# Minibinder contacts with a DUF3052 family protein

The target is a DUF3052 family protein from a Thermoleophilaceae bacterium, and the sequence used may be one domain of it.

Target sequence: MASNRDYSGRTTVQKLGVKPDQRLEVAGDVGTGLRREVKDVIGRGLVRSGALDGAVVLVESLEEGHAALERYRPRLRDDGYLWVVTRKRGHEAYVGQMQLIPLAKRLGLIDNKTCSIDGERSGIRFVIPRAMRGAGEASAAA

Starting design: QALSPEERADFKEELRKKRDYYEHEFEHGVPLPGPEGLEVLEGPEEMMEEVAETLAIYDAADAQ

In silico complex, binder last:
Amino acid sequence: MASNRDYSGRTTVQKLGVKPDQRLEVAGDVGTGLRREVKDVIGRGLVRSGALDGAVVLVESLEEGHAALERYRPRLRDDGYLWVVTRKRGHEAYVGQMQLIPLAKRLGLIDNKTCSIDGERSGIRFVIPRAMRGAGEASAAA
Amino acid sequence: QALSPEERADFKEELRKKRDYYEHEFEHGVPLPGPEGLEVLEGPEEMMEEVAETLAIYDAADAQ
């Protein structure tokens, strides 16, 4: 990387935006030790239902990625985030993250961050656009 | 993917803007201001490759 930005001092949970007391769901093998690190930061158990401050979800196909978007979009709070974690290029279960963007847009989500999780995994973050917050809009998938 | 021609064109334009954003960060070490607060924390090279791949898929479909 030829960037002047210094990300070397930030942990993965910091890069993901995990904060104390968030209501988070974590699904799948999102990174070695990451589930534990998330629980340590939020200081509470992970949720299995209801409103979300965020979710971190591994997907291993484009179809799984679309299903995750549909599953989590209606549960996100207006300022919530959905990190979709994918295997990197070269892995058998590689998913091109950019191909998720059109369905996400139909569901009222935009991507606003990406990061490397580890040597095998990358993440893309989806959020509700500021213009839509407070309107309560729920987009139907086509 | 079952995108309309307009949706495909909009998405390809979005991808070109992302490419420019990632390329600027890669070349200069600082990002351009991105739409809706776009931020790349690590891996702009990987993102450039993914954008190129995705554009190629949609360019090939448009040539049909």

The starting design is a 64-residue minibinder with two helices joined by a long loop. All structures and outcomes here come from computer modelling, and none from measurement.

The binder's helices meet a largely nonpolar patch on a target helix. In helix 1, Phe11, Leu15, Lys18 and Tyr22 cover the target's Met98, Ile101 and Pro102, while Val51 and Thr54 of helix 2 close on Met98. The binder's loop runs along a target strand, with Glu39 and Leu41 pairing backbone to backbone across the target's Asn112 to Thr114. Around these regions, binder glutamates form salt bridges with the target's Arg5, Lys15, Arg89, Arg106 and Lys113.

## The outer edges of the helices

Trial 1, E7S, is predicted to diminish binding relative to the starting design. Glu7 in the binder's helix 1 forms a salt bridge with the target's Arg106, whereas serine makes no lasting contact. The binder also loses backbone hydrogen bonds from Ala2 to Arg106 and from Val40 to the target's Arg5 and Tyr7. Serine is short and a weak helix former, so the cost may lie in reach or helix stability. The starting design remains the current lead.

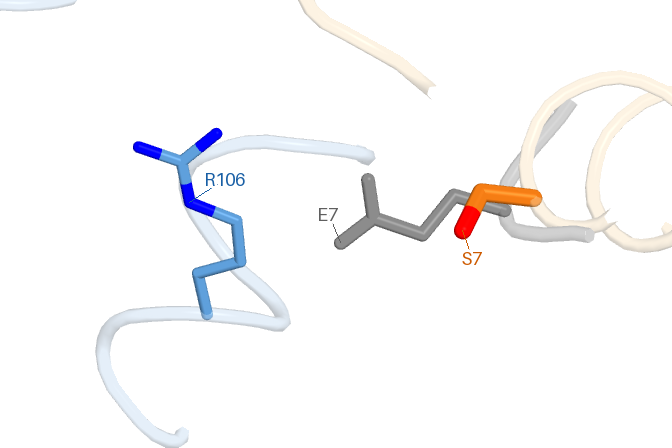
E7S beside the target's Arg106, with the old side chain in gray, the new one in orange and target residues in blue. Throughout, dashed lines are the polar contacts of just the one model drawn; the text goes by what most predictions agree on, which may be fewer bonds.

In trial 2, E46R leaves predicted binding about level. Glu46 in the binder's helix 2 has no stable partner at this stage. Arginine gains a hydrogen bond to the target's Ser122 but brings its positive charge near the target's Lys88, and binder Glu42 loses its salt bridge to target Lys15. Gains and losses plausibly cancel, and the mutation is not kept.

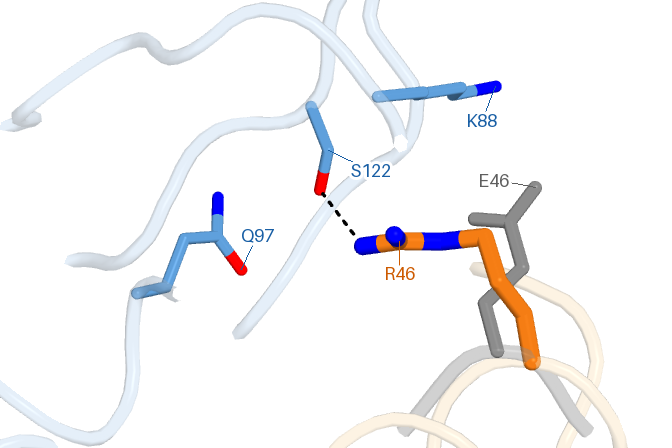
E46R with the target's Lys88, Gln97 and Ser122.

Trial 3, E25M, makes little difference to the prediction. Glu25 in the binder's helix 1 pairs with the target's Arg5, and methionine gives up that salt bridge without finding another partner. Binder Val40 again loses its hydrogen bonds to Arg5 and Tyr7. These links to the target's N-terminal stretch seem dispensable, and the current lead is unchanged.

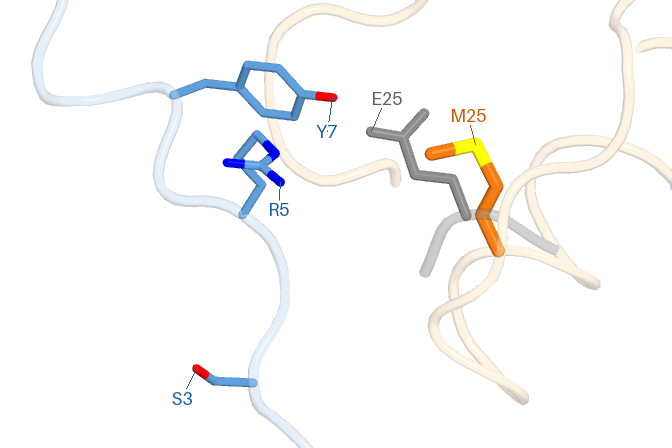
E25M with the target's Ser3, Arg5 and Tyr7.

With I57E, trial 4 comes out behind in the prediction. Ile57 in the binder's helix 2 only grazes the target's Gln99, while glutamate forms a hydrogen bond to it. Val40's hydrogen bonds vanish too, but that had no apparent cost in trial 3. The contacts leave the result unexplained, though a charged group may be a poor substitute for a nonpolar one here. Ile57 stays.

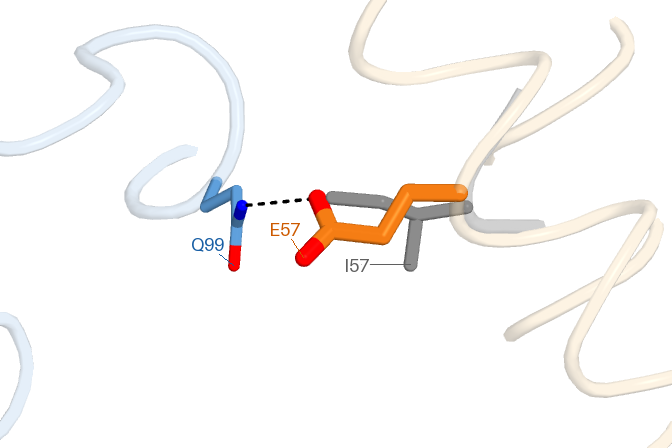
I57E next to the target's Gln99.

## Helix 2 and its approach

The E50D design of trial 5 is more likely to bind, by the model, and becomes the current lead. In the binder's helix 2, both Glu50 and Asp50 rest against the target's Gly96 and Met98 and hydrogen bond to the backbone of Gln97 and Met98. A carboxylate suits the free backbone NH groups typically found where a helix begins. Since these contacts are unchanged, and binder Tyr22 even leaves Met98, they do not account for the gain. Possibly the shorter, less flexible side chain is easier to hold in place.

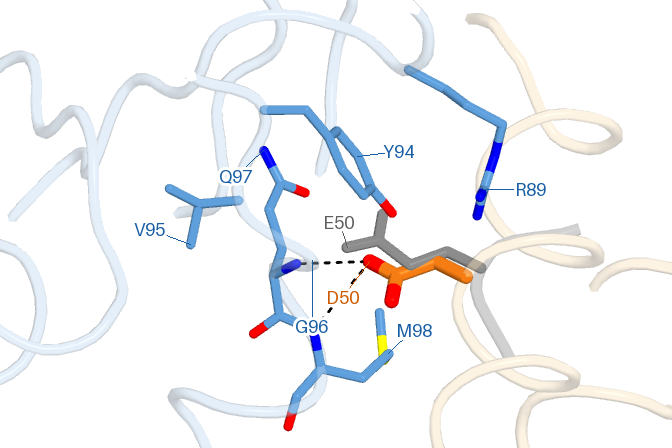
E50D among the target's Arg89, Tyr94, Gly96, Gln97 and Met98.

Trial 6, E53H, is expected to hurt binding. Glu53 in the binder's helix 2 makes a salt bridge with the target's Arg89 and a hydrogen bond with its Tyr94. Histidine lies against Arg89 and hydrogen bonds to it, but is mostly uncharged and loses the Tyr94 link. Binder Tyr22 returns to the target's Met98 without rescuing the design. A carboxylate that serves both partners appears preferable, so Glu53 is retained.

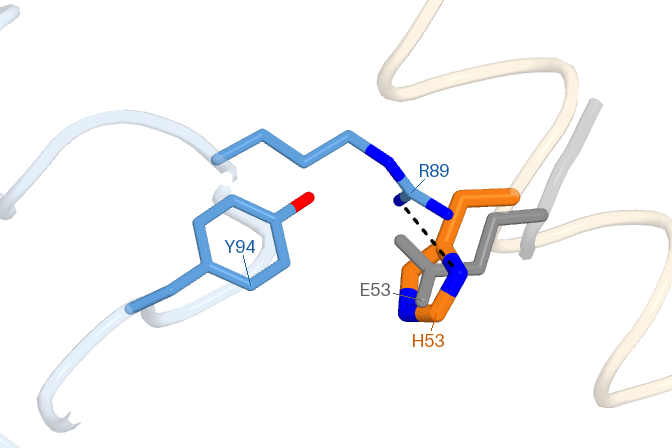
E53H with the target's Arg89 and Tyr94.

In trial 7, G43N is predicted to boost binding. Gly43, in the binder's loop just before helix 2, has no persistent target contact. Asparagine fits against the target's Thr114 and Cys115, hydrogen bonding to Thr114 and to the Cys115 backbone, and binder Met47 gains contact with target Gln97. The small amide probably extends the loop's hold along the strand, and replacing glycine may also stiffen the loop. The current lead now carries G43N+E50D.

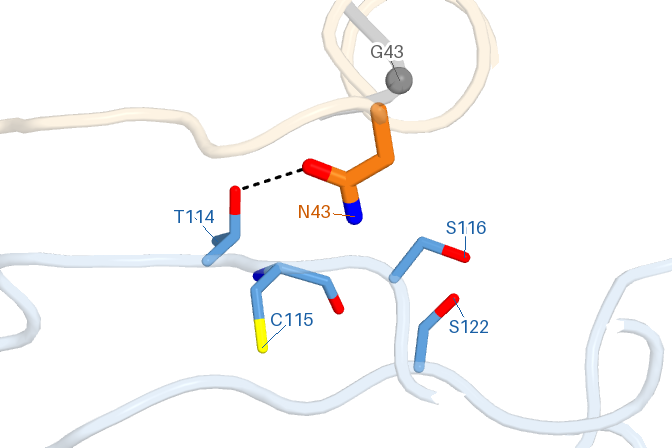
G43N with the target's Thr114, Cys115, Ser116 and Ser122.

Trial 8, A61M, has essentially no predicted effect. Position 61 lies near the end of the binder's helix 2, where neither alanine nor methionine engages the target. The added nonpolar surface apparently has nothing to cover, and the mutation is left behind.

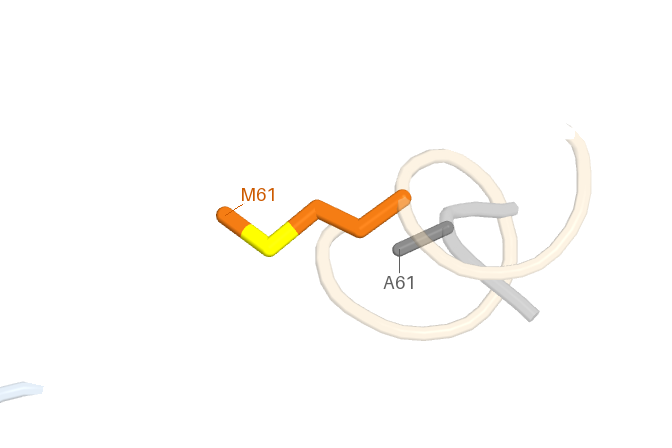
A61M, with no target residue close enough to be drawn.

## The loop and its flanking contacts

Trial 9, A2E+E42D+I57L, comes out ahead in the prediction and becomes the current lead. Near the binder's N terminus, Glu2 keeps Ala2's backbone hydrogen bond to the target's Arg106. In helix 2, Leu57 brushes the target's Gln99 as lightly as isoleucine does. The visible change is in the loop, where Glu42 lies against the target's Tyr7 and Lys15. Asp42 keeps the Lys15 salt bridge but instead rests on the target's Cys115 and hydrogen bonds to the Ser116 backbone. A closer fit to the strand is a reasonable explanation, although none of the mutations is tested alone.

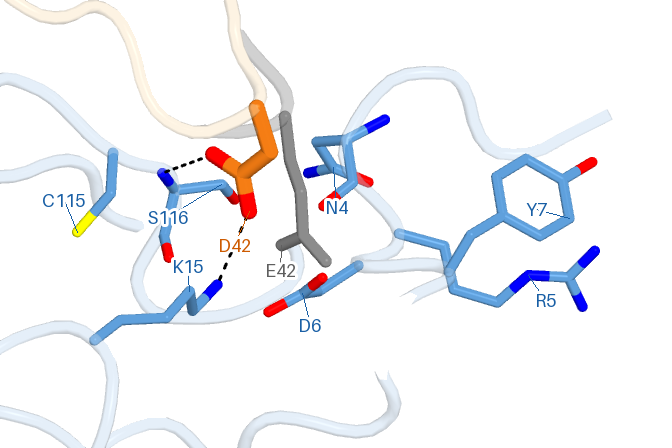
E42D with the target's Tyr7, Lys15, Cys115 and Ser116.

For trial 10, D50Y, the model sees about the same likelihood of binding. The binder loses Asp50's hydrogen bonds to the target backbone at Gln97 and Met98, and the tyrosine ring settles against the target's Arg89, Tyr94 and Gln97. Elsewhere, binder Phe11 gains contact with Met98, while binder Met47 leaves Gln97. Aromatic packing seems able to stand in for the hydrogen bonds, so this site has more than one solution. The current lead keeps Asp50.

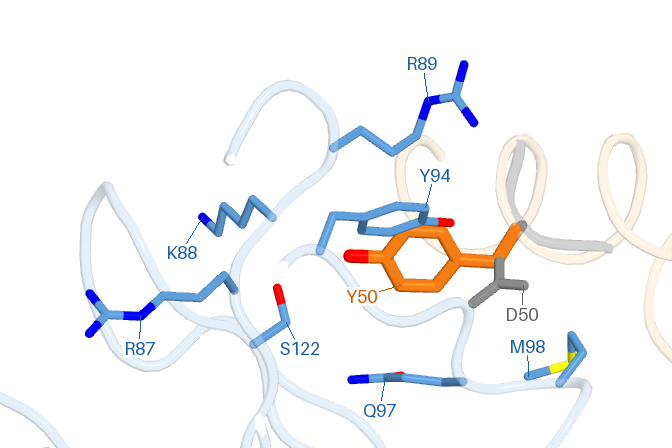
D50Y among the target's Arg89, Tyr94, Gln97 and Met98.

Trial 11, E36Q, is neutral in the prediction. Glu36 in the binder's loop makes only glancing contact with the target's Ile110, and glutamine makes none that lasts. With no salt bridge at stake, the charge probably matters little. The mutation is not carried forward.

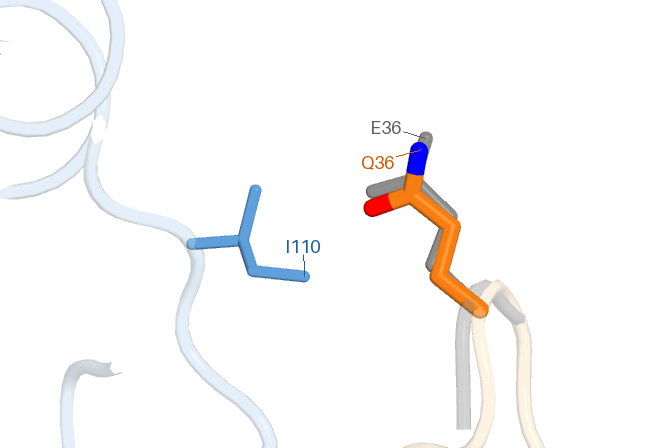
E36Q near the target's Ile110.

The V40E+D42E+N43A design of trial 12 is far less likely to bind, by the model. All of these mutations are in the binder's loop. Val40 only skims the target's Thr114, whereas Glu40 bonds to its backbone, lies against target Lys113 and forms a salt bridge with target Arg10. Glu42 keeps the target's Lys15 as a partner and adds contacts with Tyr7, but approaches the like charge of target Asp6. Ala43 loses all of asparagine's contacts.

Binder Glu39 and Leu41 also lose their backbone pairing with Thr114, which suggests that the loop has slipped along the strand. The new contacts evidently do not compensate, though no single mutation can be blamed. The current lead stands.

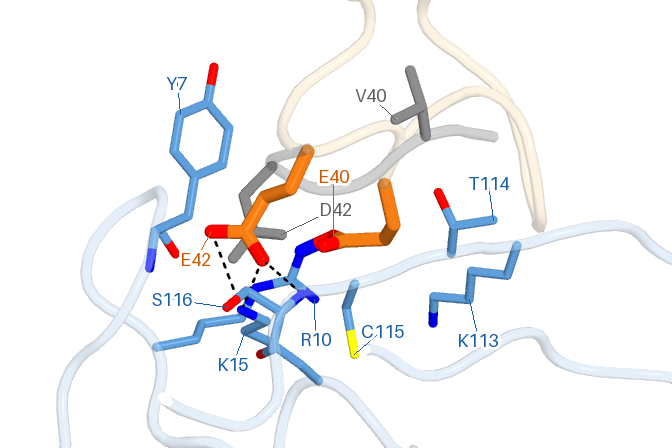
D42E and V40E with the target's Tyr7, Arg10, Lys15 and Lys113 to Ser116.

## Acidic positions and their neighbors

In trial 13, E7M leaves expected binding about where it was. Methionine in the binder's helix 1 gives up the salt bridge and only just reaches the target's Arg106. Read alongside E7S, this suggests that a long, helix-friendly side chain matters more at position 7 than the charge does. Glu7 stays in the current lead.

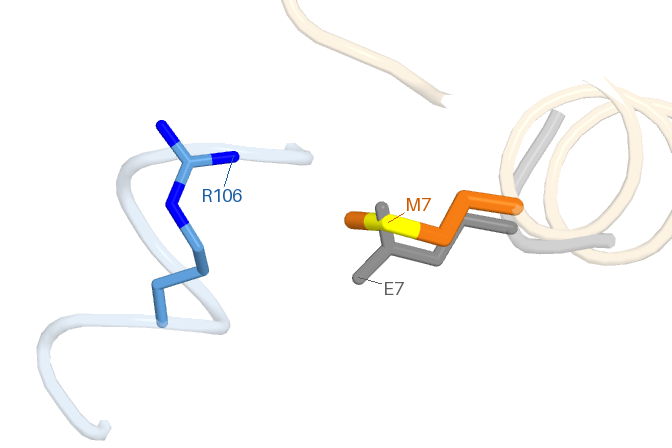
E7M beside the target's Arg106.

Trial 14, D42S+E49M+V51I, is predicted to diminish binding sharply. In the binder's loop, Ser42 loses aspartate's contacts with the target's Lys15, Cys115 and Ser116. In helix 2, Met49 merely lies against the target's Arg89, where Glu49 has a salt bridge and a backbone hydrogen bond. Ile51 covers the target's Met98 as valine does. As in trial 12, binder Glu39 and Leu41 come unpaired from target Thr114. A loosened loop is a likely contributor, but its cost cannot be separated from the helix 2 changes, and none of the mutations is kept.

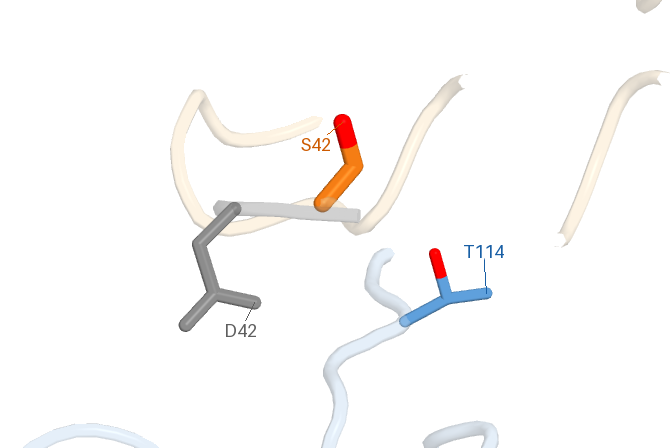
D42S near the target's Thr114, with the old binder laid onto the new pose.

With F11Y+E14L+E46R, trial 15 comes out far behind in the prediction. In the binder's helix 1, Phe11 covers the target's Ile101 and Pro102, while Tyr11 trades Ile101 for Met98. Glu14 has a salt bridge to the target's Lys105, despite sitting near target Asp111, and Leu14 retains only a faint contact with Ile101. In helix 2, Glu46 now hydrogen bonds to the target's Ser122, a bond that Arg46 loses while nearing target Lys88.

The whole binder shifts, and its Leu41 and Asn43 lose side-chain contact with target Thr114. E46R alone was neutral, which casts suspicion on the helix 1 mutations, but that was in a different background. The current lead is unchanged.

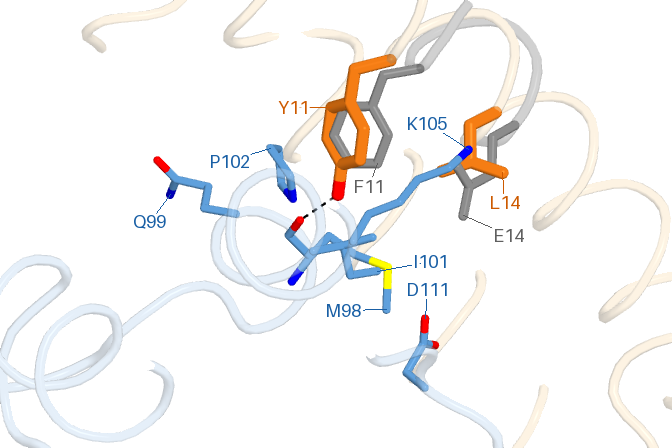
F11Y and E14L with the target's Met98, Ile101, Pro102, Lys105 and Asp111.

Trial 16, E46L, is expected to hurt binding. Leucine in the binder's helix 2 rests against the target's Lys88 but cannot replace glutamate's hydrogen bond to target Ser122, and binder Met47 loses contact with target Gln97. Together with the arginine variants, this suggests a preference for a polar side chain able to bond with Ser122. Glu46 is retained.

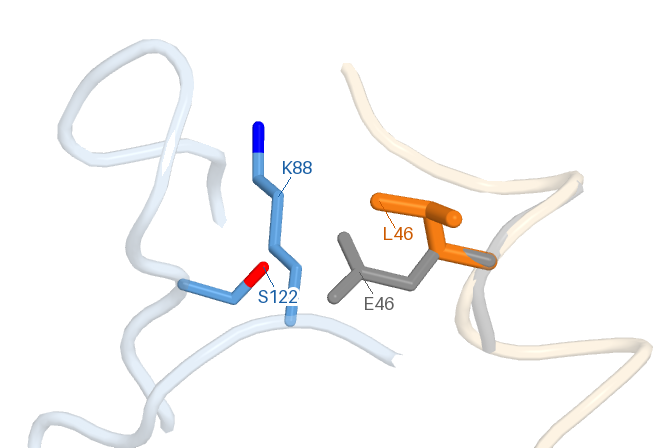
E46L with the target's Lys88 and Ser122.

## The assembled interface

The best design is the one from trial 9, carrying A2E+E42D+G43N+E50D+I57L. By the model it is far more likely to bind than the starting design, and its interface is predicted with confidence.

Final design: QELSPEERADFKEELRKKRDYYEHEFEHGVPLPGPEGLEVLDNPEEMMEDVAETLALYDAADAQ

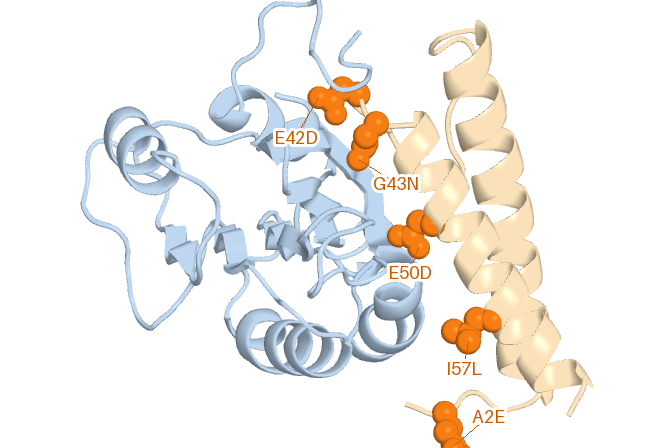
The whole final complex, with the target in pale blue, the binder in pale orange and side chains that differ from the start as orange spheres.

The predictions favor a binder loop held closely along the target strand from Asn112 to Ser116. Binder Glu39 and Leu41 supply the backbone pairing, and Asn43 adds a small amide against Thr114 and Cys115. An acid at binder position 42 meets the target's Lys15, with aspartate preferred only as part of a combination. Every large predicted loss involves several mutations and disturbed contacts with Thr114, so that arrangement is the first to protect.

On the target helix, Met98, Ile101 and Pro102 are covered by the binder's Leu3, Phe11, Leu15, Val51 and Thr54. These largely nonpolar contacts persist from start to finish, although none is tested alone. Binder position 50 does well with aspartate bonded to the target backbone, or equally with tyrosine packed nearby.

Around the rim, the predictions favor glutamate at binder position 53 for the target's Arg89 and Tyr94, a polar group at 46 for Ser122, a long side chain at 7 near Arg106 and a nonpolar one at 57 near Gln99. Binder positions 25, 36 and 61 tolerate the changes tried. The substitutions to avoid are serine at 7, leucine at 46, histidine at 53 and glutamate at 57, along with any that gain side-chain contacts at the expense of the loop's backbone pairing.